Editing a minibinder against a methyltransferase

The target is a class I SAM-dependent methyltransferase from Actinomycetes.

Here is the target sequence: MVNLARQRLGAGVVVRQHDLDAPLDWLPDAGMDLAVLALVIHYVRDRVAALRELHRVLRPHGRLVLSTSHPTADWLTDGGSYFDARYVEEKWSCGLVHRFWRQPLQQWINEFTAADFVIERLVEHQPTAEMARHHSAEYGKLLREPGFIAVRLTKAPPSSR

And here is the starting minibinder: MTPSEAAEEAMEFVQEKFKNLILRAGSEADAEKAYFQYKDSMEGLLELLNEDDPDAEEFLEKFKEKAREMAEVVREKLEELRSS

The two are predicted to dock like this:
Amino acid sequence: MVNLARQRLGAGVVVRQHDLDAPLDWLPDAGMDLAVLALVIHYVRDRVAALRELHRVLRPHGRLVLSTSHPTADWLTDGGSYFDARYVEEKWSCGLVHRFWRQPLQQWINEFTAADFVIERLVEHQPTAEMARHHSAEYGKLLREPGFIAVRLTKAPPSSR
Amino acid sequence: MTPSEAAEEAMEFVQEKFKNLILRAGSEADAEKAYFQYKDSMEGLLELLNEDDPDAEEFLEKFKEKAREMAEVVREKLEELRSS
């Protein structure tokens, strides 16, 4: 799910994950202050095209905050080379196939900048210390191996005339 | 919509995604994995959304409440798996 926010005119807009595989023609240029993509971008077929549409709908100095699985976590789970860029299919016991894109960090960064975003901040989060009191194996792993990245991107100011 | 309101909507979306993974889990290990991945992914996202928000403390409390709800979901799922 993609959340778009417009601070002074009130209403937020919710964009479904699937809608990012096509132009957001129903949204005006520079109408939004913030876009939030929580664990969505790795399902998008043409990420640079989607990022360019999000860039279009954001006002100057607007922000895109997104999260995705960490490239090293994807690599350690899927195998092969860390530098592989490919779809991964995850089969659930009920027969559903869960398909997502994995790629090295450099390709994520290149795609963000190809869409004319400026990278303001990137976070590789560890579980908090209060969660560590009753470790499971998964908590122990996340303390040593990052599972996710979060990125805050900004739309550069418009060019002067 | 404010950054705090956008963060709340993102929390609800991520919570629903991982709740479905917990409920569909076929083993205790998978259920716990989904719960801990939920917590880790949300804390990273909220750090970026709340950094510039004067209401960040209120949002942290809302996340703690949502996290307690998810802890209850995983607890019930683990009991179900153990009894089968």
């Amino acid at each position: 799910m993609v959340n778009l926010a417009r601070q002074r005119l009130g209403a937020g807009v919710v964009v479904r994950q699937h809608d990012l595989d096509a132009p957001l023609d129903w949204l005006p240029d520079a109408g939004m202050d913030l876009a939030v993509l929580a664990l969505v971008i790795h399902y998008v077929r043409d990420r640079v095209a989607a990022l360019r549409e999000l860039h279009r709908v954001l006002r100057p100095h607007g922000r895109l905050v997104l999260s995705t699985s960490h490239p090293t976590a994807d690599w350690l789970t899927d195998g092969g080379s860390y530098f592989d860029a490919r779809y991964v299919e995850e089969k659930w016991s009920c027969g559903l196939v869960h398909r997502f894109w994995r790629q090295p960090l450099q390709q994520w960064i290149n795609e963000f900048t190809a869409a004319d975003f400026v990278i303001e901040r990137l976070v590789e989060h560890q579980p908090t210390a209060e969660m560590a009191r009753h470790h499971s194996a998964e908590y122990g792993k996340l303390l040593r191996e990052p599972g996710f990245i979060a990125v805050r991107l900004t739309k550069a100011p418009p060019s002067s005339r | 919509m404010t950054p705090s309101e956008a963060a709340e909507e993102a929390m609800e979306f991520v919570q629903e995604k991982f709740k479905n993974l917990i409920l569909r889990a076929g083993s205790e290990a998978d259920a716990e994995k989904a719960y801990f991945q939920y917590k880790d992914s949300m804390e990273g996202l909220l750090e970026l959304l709340n950094e510039d928000d004067p209401d960040a403390e209120e949002f942290l409390e809302k996340f703690k409440e949502k996290a307690r709800e998810m802890a209850e979901v995983v607890r019930e799922k683990l009991e179900e798996l153990r009894s089968s």

Our verdicts on binding rest on the interfaces of predicted structures, so both structures and outcomes are computed rather than measured.

We begin with histidine in place of Glu32, lysine in place of Gly44 and methionine in place of Leu48, all on the binder's second helix. Versus the starting design, this mutant is probably the weaker binder. Leu48 nestles against the target's strands, at Val65, Arg121, Val123, Ala150, Val151 and Arg152, and methionine keeps all but Arg121. Lys44 leans on the target's Val123 and His125, while His32 gives up a faint touch on Ser136. Lysine may crowd a spot where glycine fits, but we cannot separate the edits. The starting design remains the parent sequence.

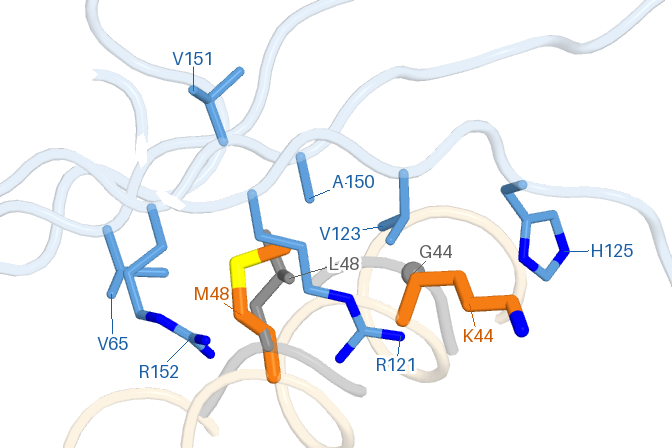
Methionine for Leu48 and lysine for Gly44 near the target's Val65, Val123 and His125, with old side chains gray, new ones orange and target residues blue. These views use one predicted model apiece and draw its polar contacts as dashes; the text counts only contacts that most of the models share.

Next comes leucine in place of Phe36, with glutamate in place of Ala71 on the third helix. The predicted outcome is a more stable complex. Leucine retains the target's Glu138 and Tyr139, lets go of Ser136 and Leu142, and reaches the greasy side chain of Met131. Where alanine had no lasting partner, Glu71 forms a salt bridge to the target's Arg133 and a hydrogen bond to His134. Either edit could account for the gain, and both enter the parent sequence.

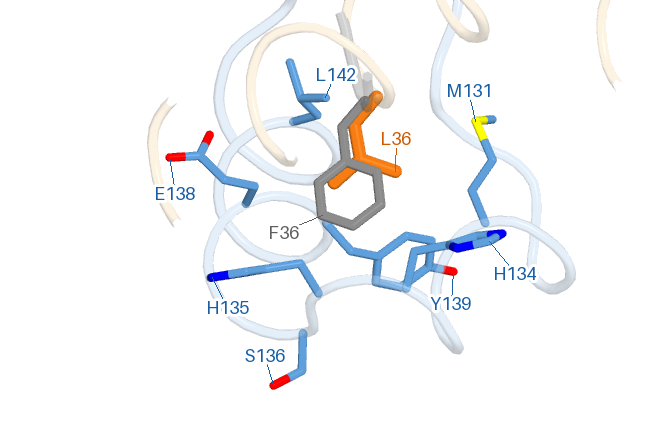
Leucine for Phe36, with the target's Met131, Glu138, Tyr139 and Leu142.

On the first helix, we have asparagine in place of Pro3 and methionine in place of Glu9. When these are introduced, predicted binding is essentially unchanged. Asn3 only grazes the target's Leu34, and Met9 brushes its Asn3 as well as the Val14 that glutamate already skimmed. Such glancing contacts probably bury little surface, and the parent sequence stays.

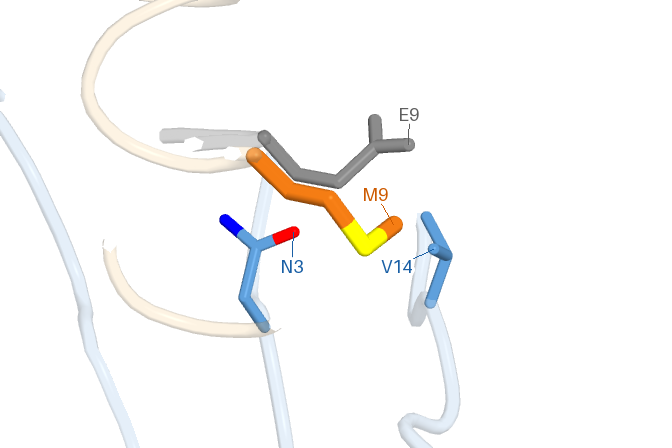
Methionine for Glu9, beside the target's Asn3 and Val14.

Now take tyrosine in place of Leu48 and leucine in place of Glu71. Following these edits, the binder is expected to bind far more weakly, and we discard them. No reliable bound arrangement emerges, so we have no new contacts to read. Tyrosine's ring may be too bulky for the site that holds Leu48, but leucine at 71 also removes the charge that paired with the target's Arg133.

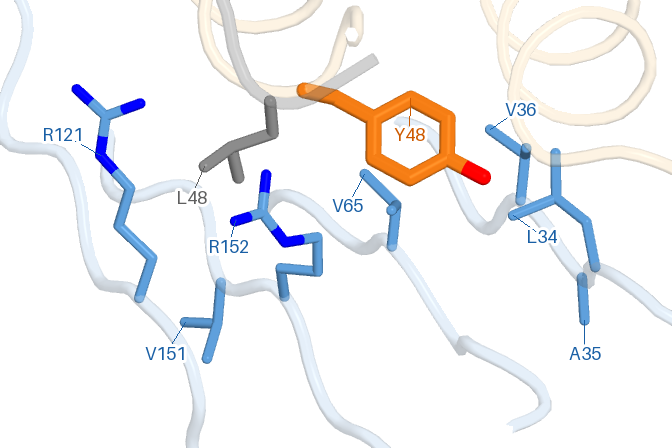
Tyrosine for Leu48, laid onto the earlier design's pose, with the target's Val36, Val65, Val151 and Arg152.

Consider methionine in place of Leu45 and glutamine in place of Leu48. Under this mutant, the modelled interaction is disfavoured. Met45 keeps leucine's neighbours on the target: Ala38, Val65, Leu66 and Ser67. Gln48 adds a hydrogen bond to the backbone of the target's Ala150 but loses Val151. A polar amide among valines may cost more than that bond repays, though the methionine could contribute too. We keep both leucines.

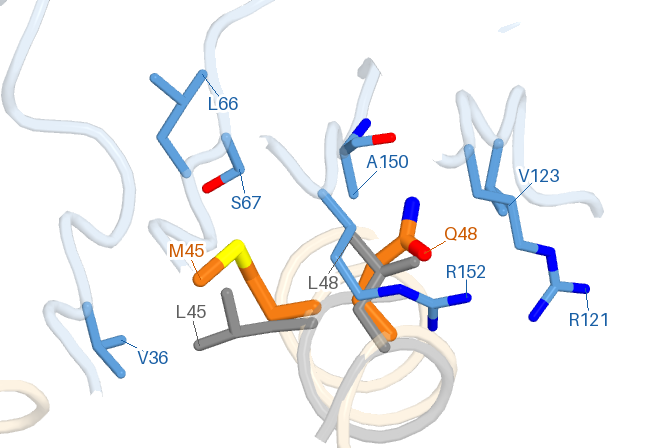
Glutamine for Leu48 and methionine for Leu45, with the target's Ser67, Val123, Ala150 and Arg152.

Staying on the second helix, we have phenylalanine in place of Tyr35 and threonine in place of Ser41. Versus the parent sequence, this is probably the weaker binder. Position 35 loses the target's His134, and position 41 trades the target's Phe148 for its Leu39. The whole binder shifts, and its Glu71 parts from the target's Arg133. The cost may therefore be spread across the interface, and neither edit is kept.

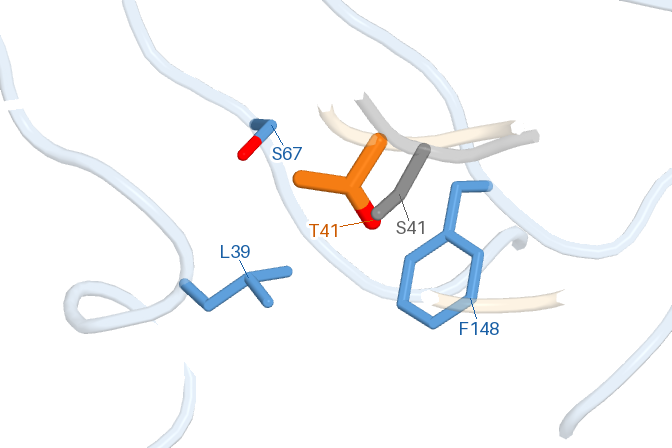
Threonine for Ser41, with the target's Leu39, Ser67 and Phe148.

Phenylalanine in place of Tyr35 returns, now with leucine in place of Glu51. The computed outcome leaves the complex about as stable as before. Phe35 moves to the target's His135, and Leu51 abandons glutamate's salt bridges to the target's Arg121 and Arg152. The Glu71 bridge goes too, while the binder's Phe18 gains the target's Phe148. These bridges thus look dispensable here, and suspicion for the previous loss leans toward Thr41. The parent sequence stands.

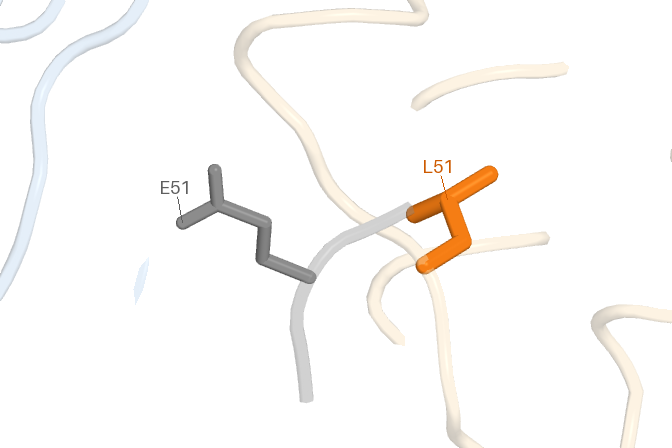
Leucine for Glu51, with the old binder laid onto the new pose and no target residue near enough to draw.

Now three neighbours change: leucine in place of Lys39, leucine in place of Asp40 and valine in place of Ser41. When they are introduced, predicted binding improves. The binder's Leu39 stays against the target's Met131. Asp40 offered a hydrogen bond to the target's His125, whereas Leu40 lies against His125, Pro127, Met131 and Leu142. Val41 touches both the target's Phe148 and its Leu39, where serine had only Phe148. This patch is largely nonpolar, so covering it with hydrocarbon plausibly helps, and valine lacks the hydroxyl that serine and threonine would bring. All three edits join the parent sequence and share the credit.

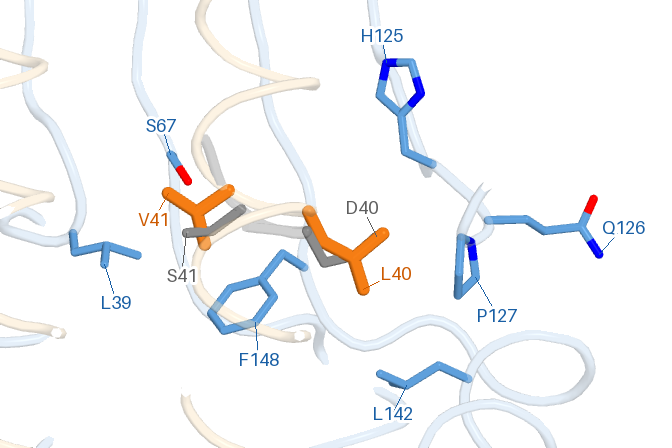
Leucine for Asp40 and valine for Ser41, with the target's Leu39, His125, Pro127, Leu142 and Phe148.

Then we have asparagine in place of Ser27, in a binder loop, and arginine in place of Lys33. Following these edits, the binder is predicted to bind about as strongly as before. Position 27 has no persistent partner either way. Arg33 rests against the target's Glu138 as lysine did, and although lysine's close approach to the like-charged Lys141 of the target disappears, no benefit shows. Neither edit is adopted.

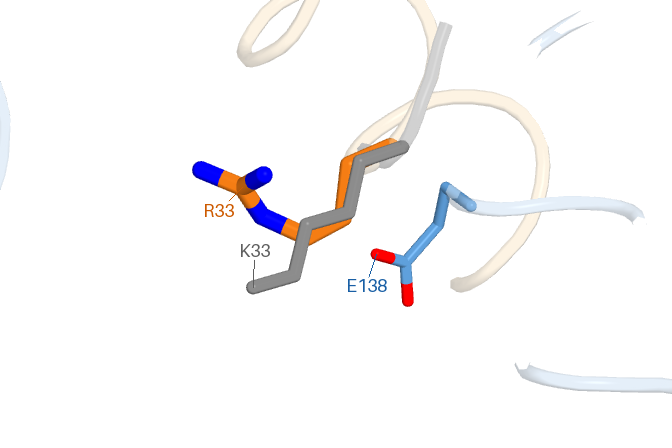
Arginine for Lys33, next to the target's Glu138.

Arginine in place of Lys33 appears again, with alanine in place of Pro3 and methionine in place of Phe59. Under this mutant, the interaction is expected to be essentially unaffected. Arg33 now forms a salt bridge with the target's Glu138, while Ala3 loosens proline's contact with the target's Leu34. Position 59, on the third helix, stays clear of the target. The parent sequence is retained.

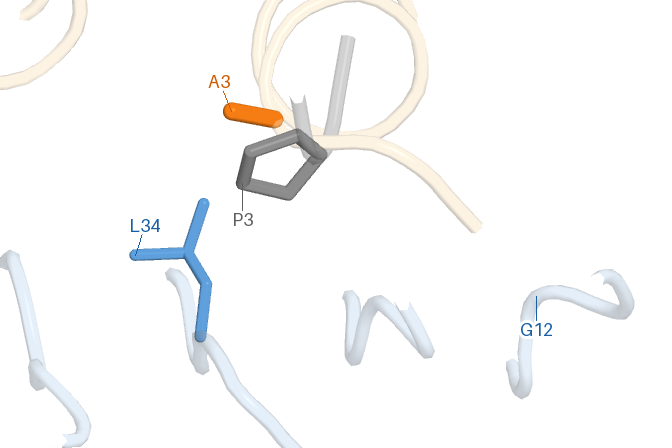
Alanine for Pro3, near the target's Gly12 and Leu34.

Take just alanine in place of Pro3 and arginine in place of Lys33. Versus the parent sequence, this is probably an equally good binder, so the methionine seems to have made little difference. The bridge to the target's Glu138 recurs, and Ala3 skims the target's Ala5 and Leu34. Salt bridges compete with water, which may be why this one brings no net gain. Again we keep the parent sequence.

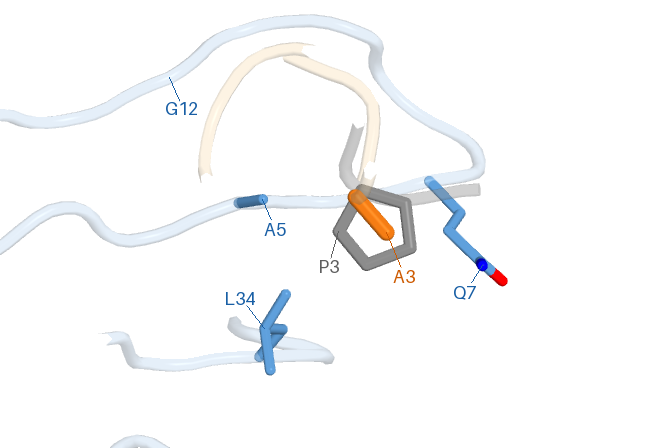
Alanine for Pro3, with the target's Ala5, Gln7, Gly12 and Leu34.

Here is histidine in place of Ala10, phenylalanine in place of Leu21 and alanine in place of Glu71. The predicted outcome is a greatly destabilized complex. His10 keeps the target's Val36 and adds Ala38, with a hydrogen bond to its backbone. Phe21 meets the target's Trp92 as leucine did, and Ala71 loses the bridge to Arg133. That bridge has gone before without a net penalty, so the larger side chains on the first helix may be straining the fit. The contacts alone do not explain so large a drop. All three edits are discarded.

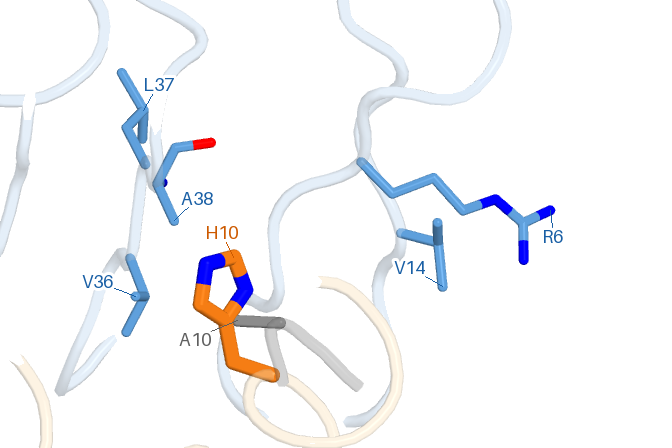
Histidine for Ala10, with the target's Val14, Val36, Leu37 and Ala38.

We turn to alanine in place of Lys17, isoleucine in place of Leu40 and isoleucine in place of Leu45. When these are introduced, modelled binding weakens. Ala17 no longer reaches the target's Leu39. Ile40 exchanges the target's His125 for Phe148, and Ile45 adds the target's Ala38 to Ser67. Isoleucine branches close to the backbone and suits a helix less well than leucine, so shape may matter as well as greasiness, though the lost lysine contact could also be responsible. The parent sequence stays.

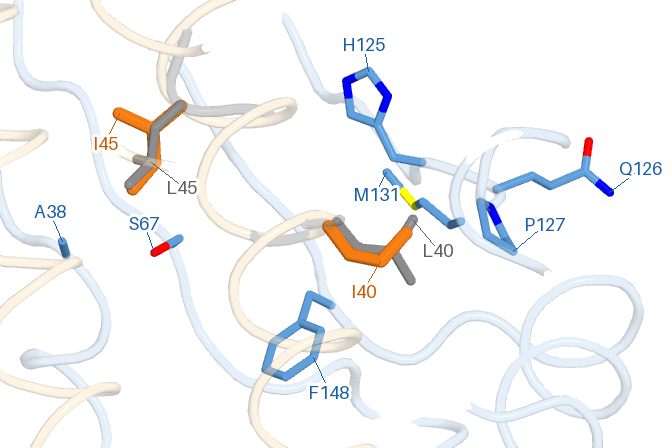
Isoleucine for Leu40 and Leu45, with the target's Ala38, Ser67, His125, Met131 and Phe148.

Next is lysine in place of Gln15 on the first helix, with alanine in place of Met42 on the second. Following these edits, the binder is predicted to bind more strongly. Neither position has a lasting contact with the target, before or after, and the first helix even sheds some contacts. An effect on how the binder's helices sit together is possible, but the contacts leave the gain unexplained. Both edits are carried forward.

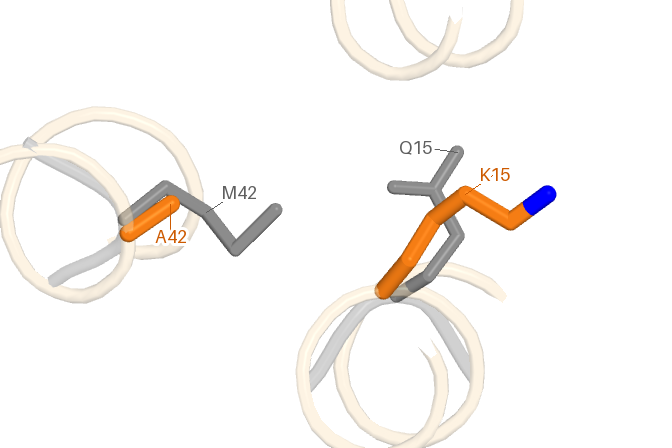
Lysine for Gln15 and alanine for Met42, with no target residue near enough to draw.

Now consider glutamine in place of Arg24, arginine in place of Leu36 and tyrosine in place of Glu51. Under this mutant, the predicted interaction is disfavoured. Gln24 only grazes the target's Cys94, where arginine sat firmly, and Tyr51 swaps its salt bridges for a faint touch on the target's Arg63. Arg36 reaches the target's Leu142 but loses Met131, as does the binder's Leu40. Since losing the Glu51 bridges was tolerated earlier, a charge intruding on this nonpolar patch is a reasonable suspect. None of these edits is kept.

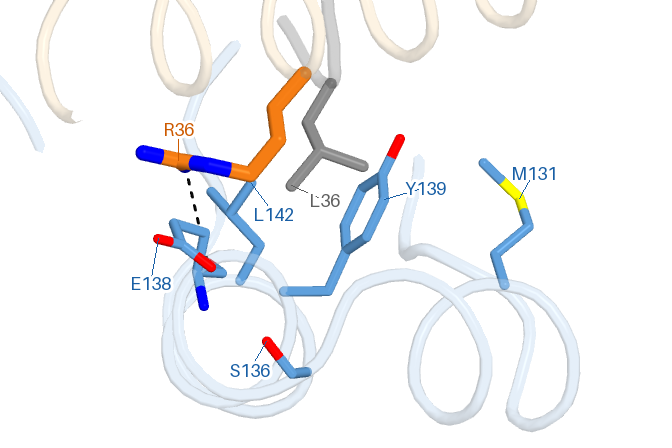
Arginine for Leu36, with the target's Met131, Glu138, Tyr139 and Leu142.

The best design overall therefore carries Lys15, Leu36, Leu39, Leu40, Val41, Ala42 and Glu71. It is predicted to bind far better than the starting design, with a confidently modelled interface.

Here is its sequence: MTPSEAAEEAMEFVKEKFKNLILRAGSEADAEKAYLQYLLVAEGLLELLNEDDPDAEEFLEKFKEKAREMEEVVREKLEELRSS

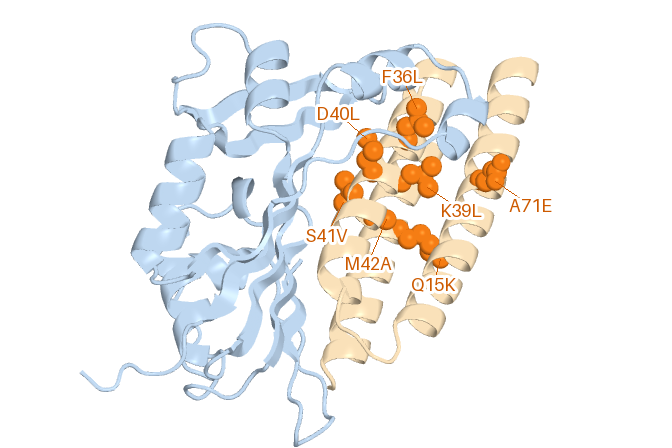
The final complex, with the target pale blue, the binder pale orange and the side chains that differ from the start as orange spheres.

So what does this target want? The predictions favor a second helix with a nonpolar face: leucines at binder positions 36, 39 and 40 around the target's Met131, valine at 41 against its Leu39 and Phe148, and leucines at 45, 48 and 49 on its strands. The first helix adds support, with Ala10 on the target's Val36, Lys17 and Phe18 on its Leu39, and Leu21 on its Trp92. The binder's Glu47, Glu51 and Asp52 pair with target arginines, although salt bridges seem to count for less than nonpolar fit, and Glu71 has no steady contact in the final model.

The predictions also favor leaving Leu48 alone, since every mutant that replaces it fares worse. They caution against arginine at 36, isoleucine at 40 and 45, threonine at 41, lysine at 44 and bulky rings at 10 and 21. Each of these comes with other edits, so the warnings apply most securely to the combinations we have seen.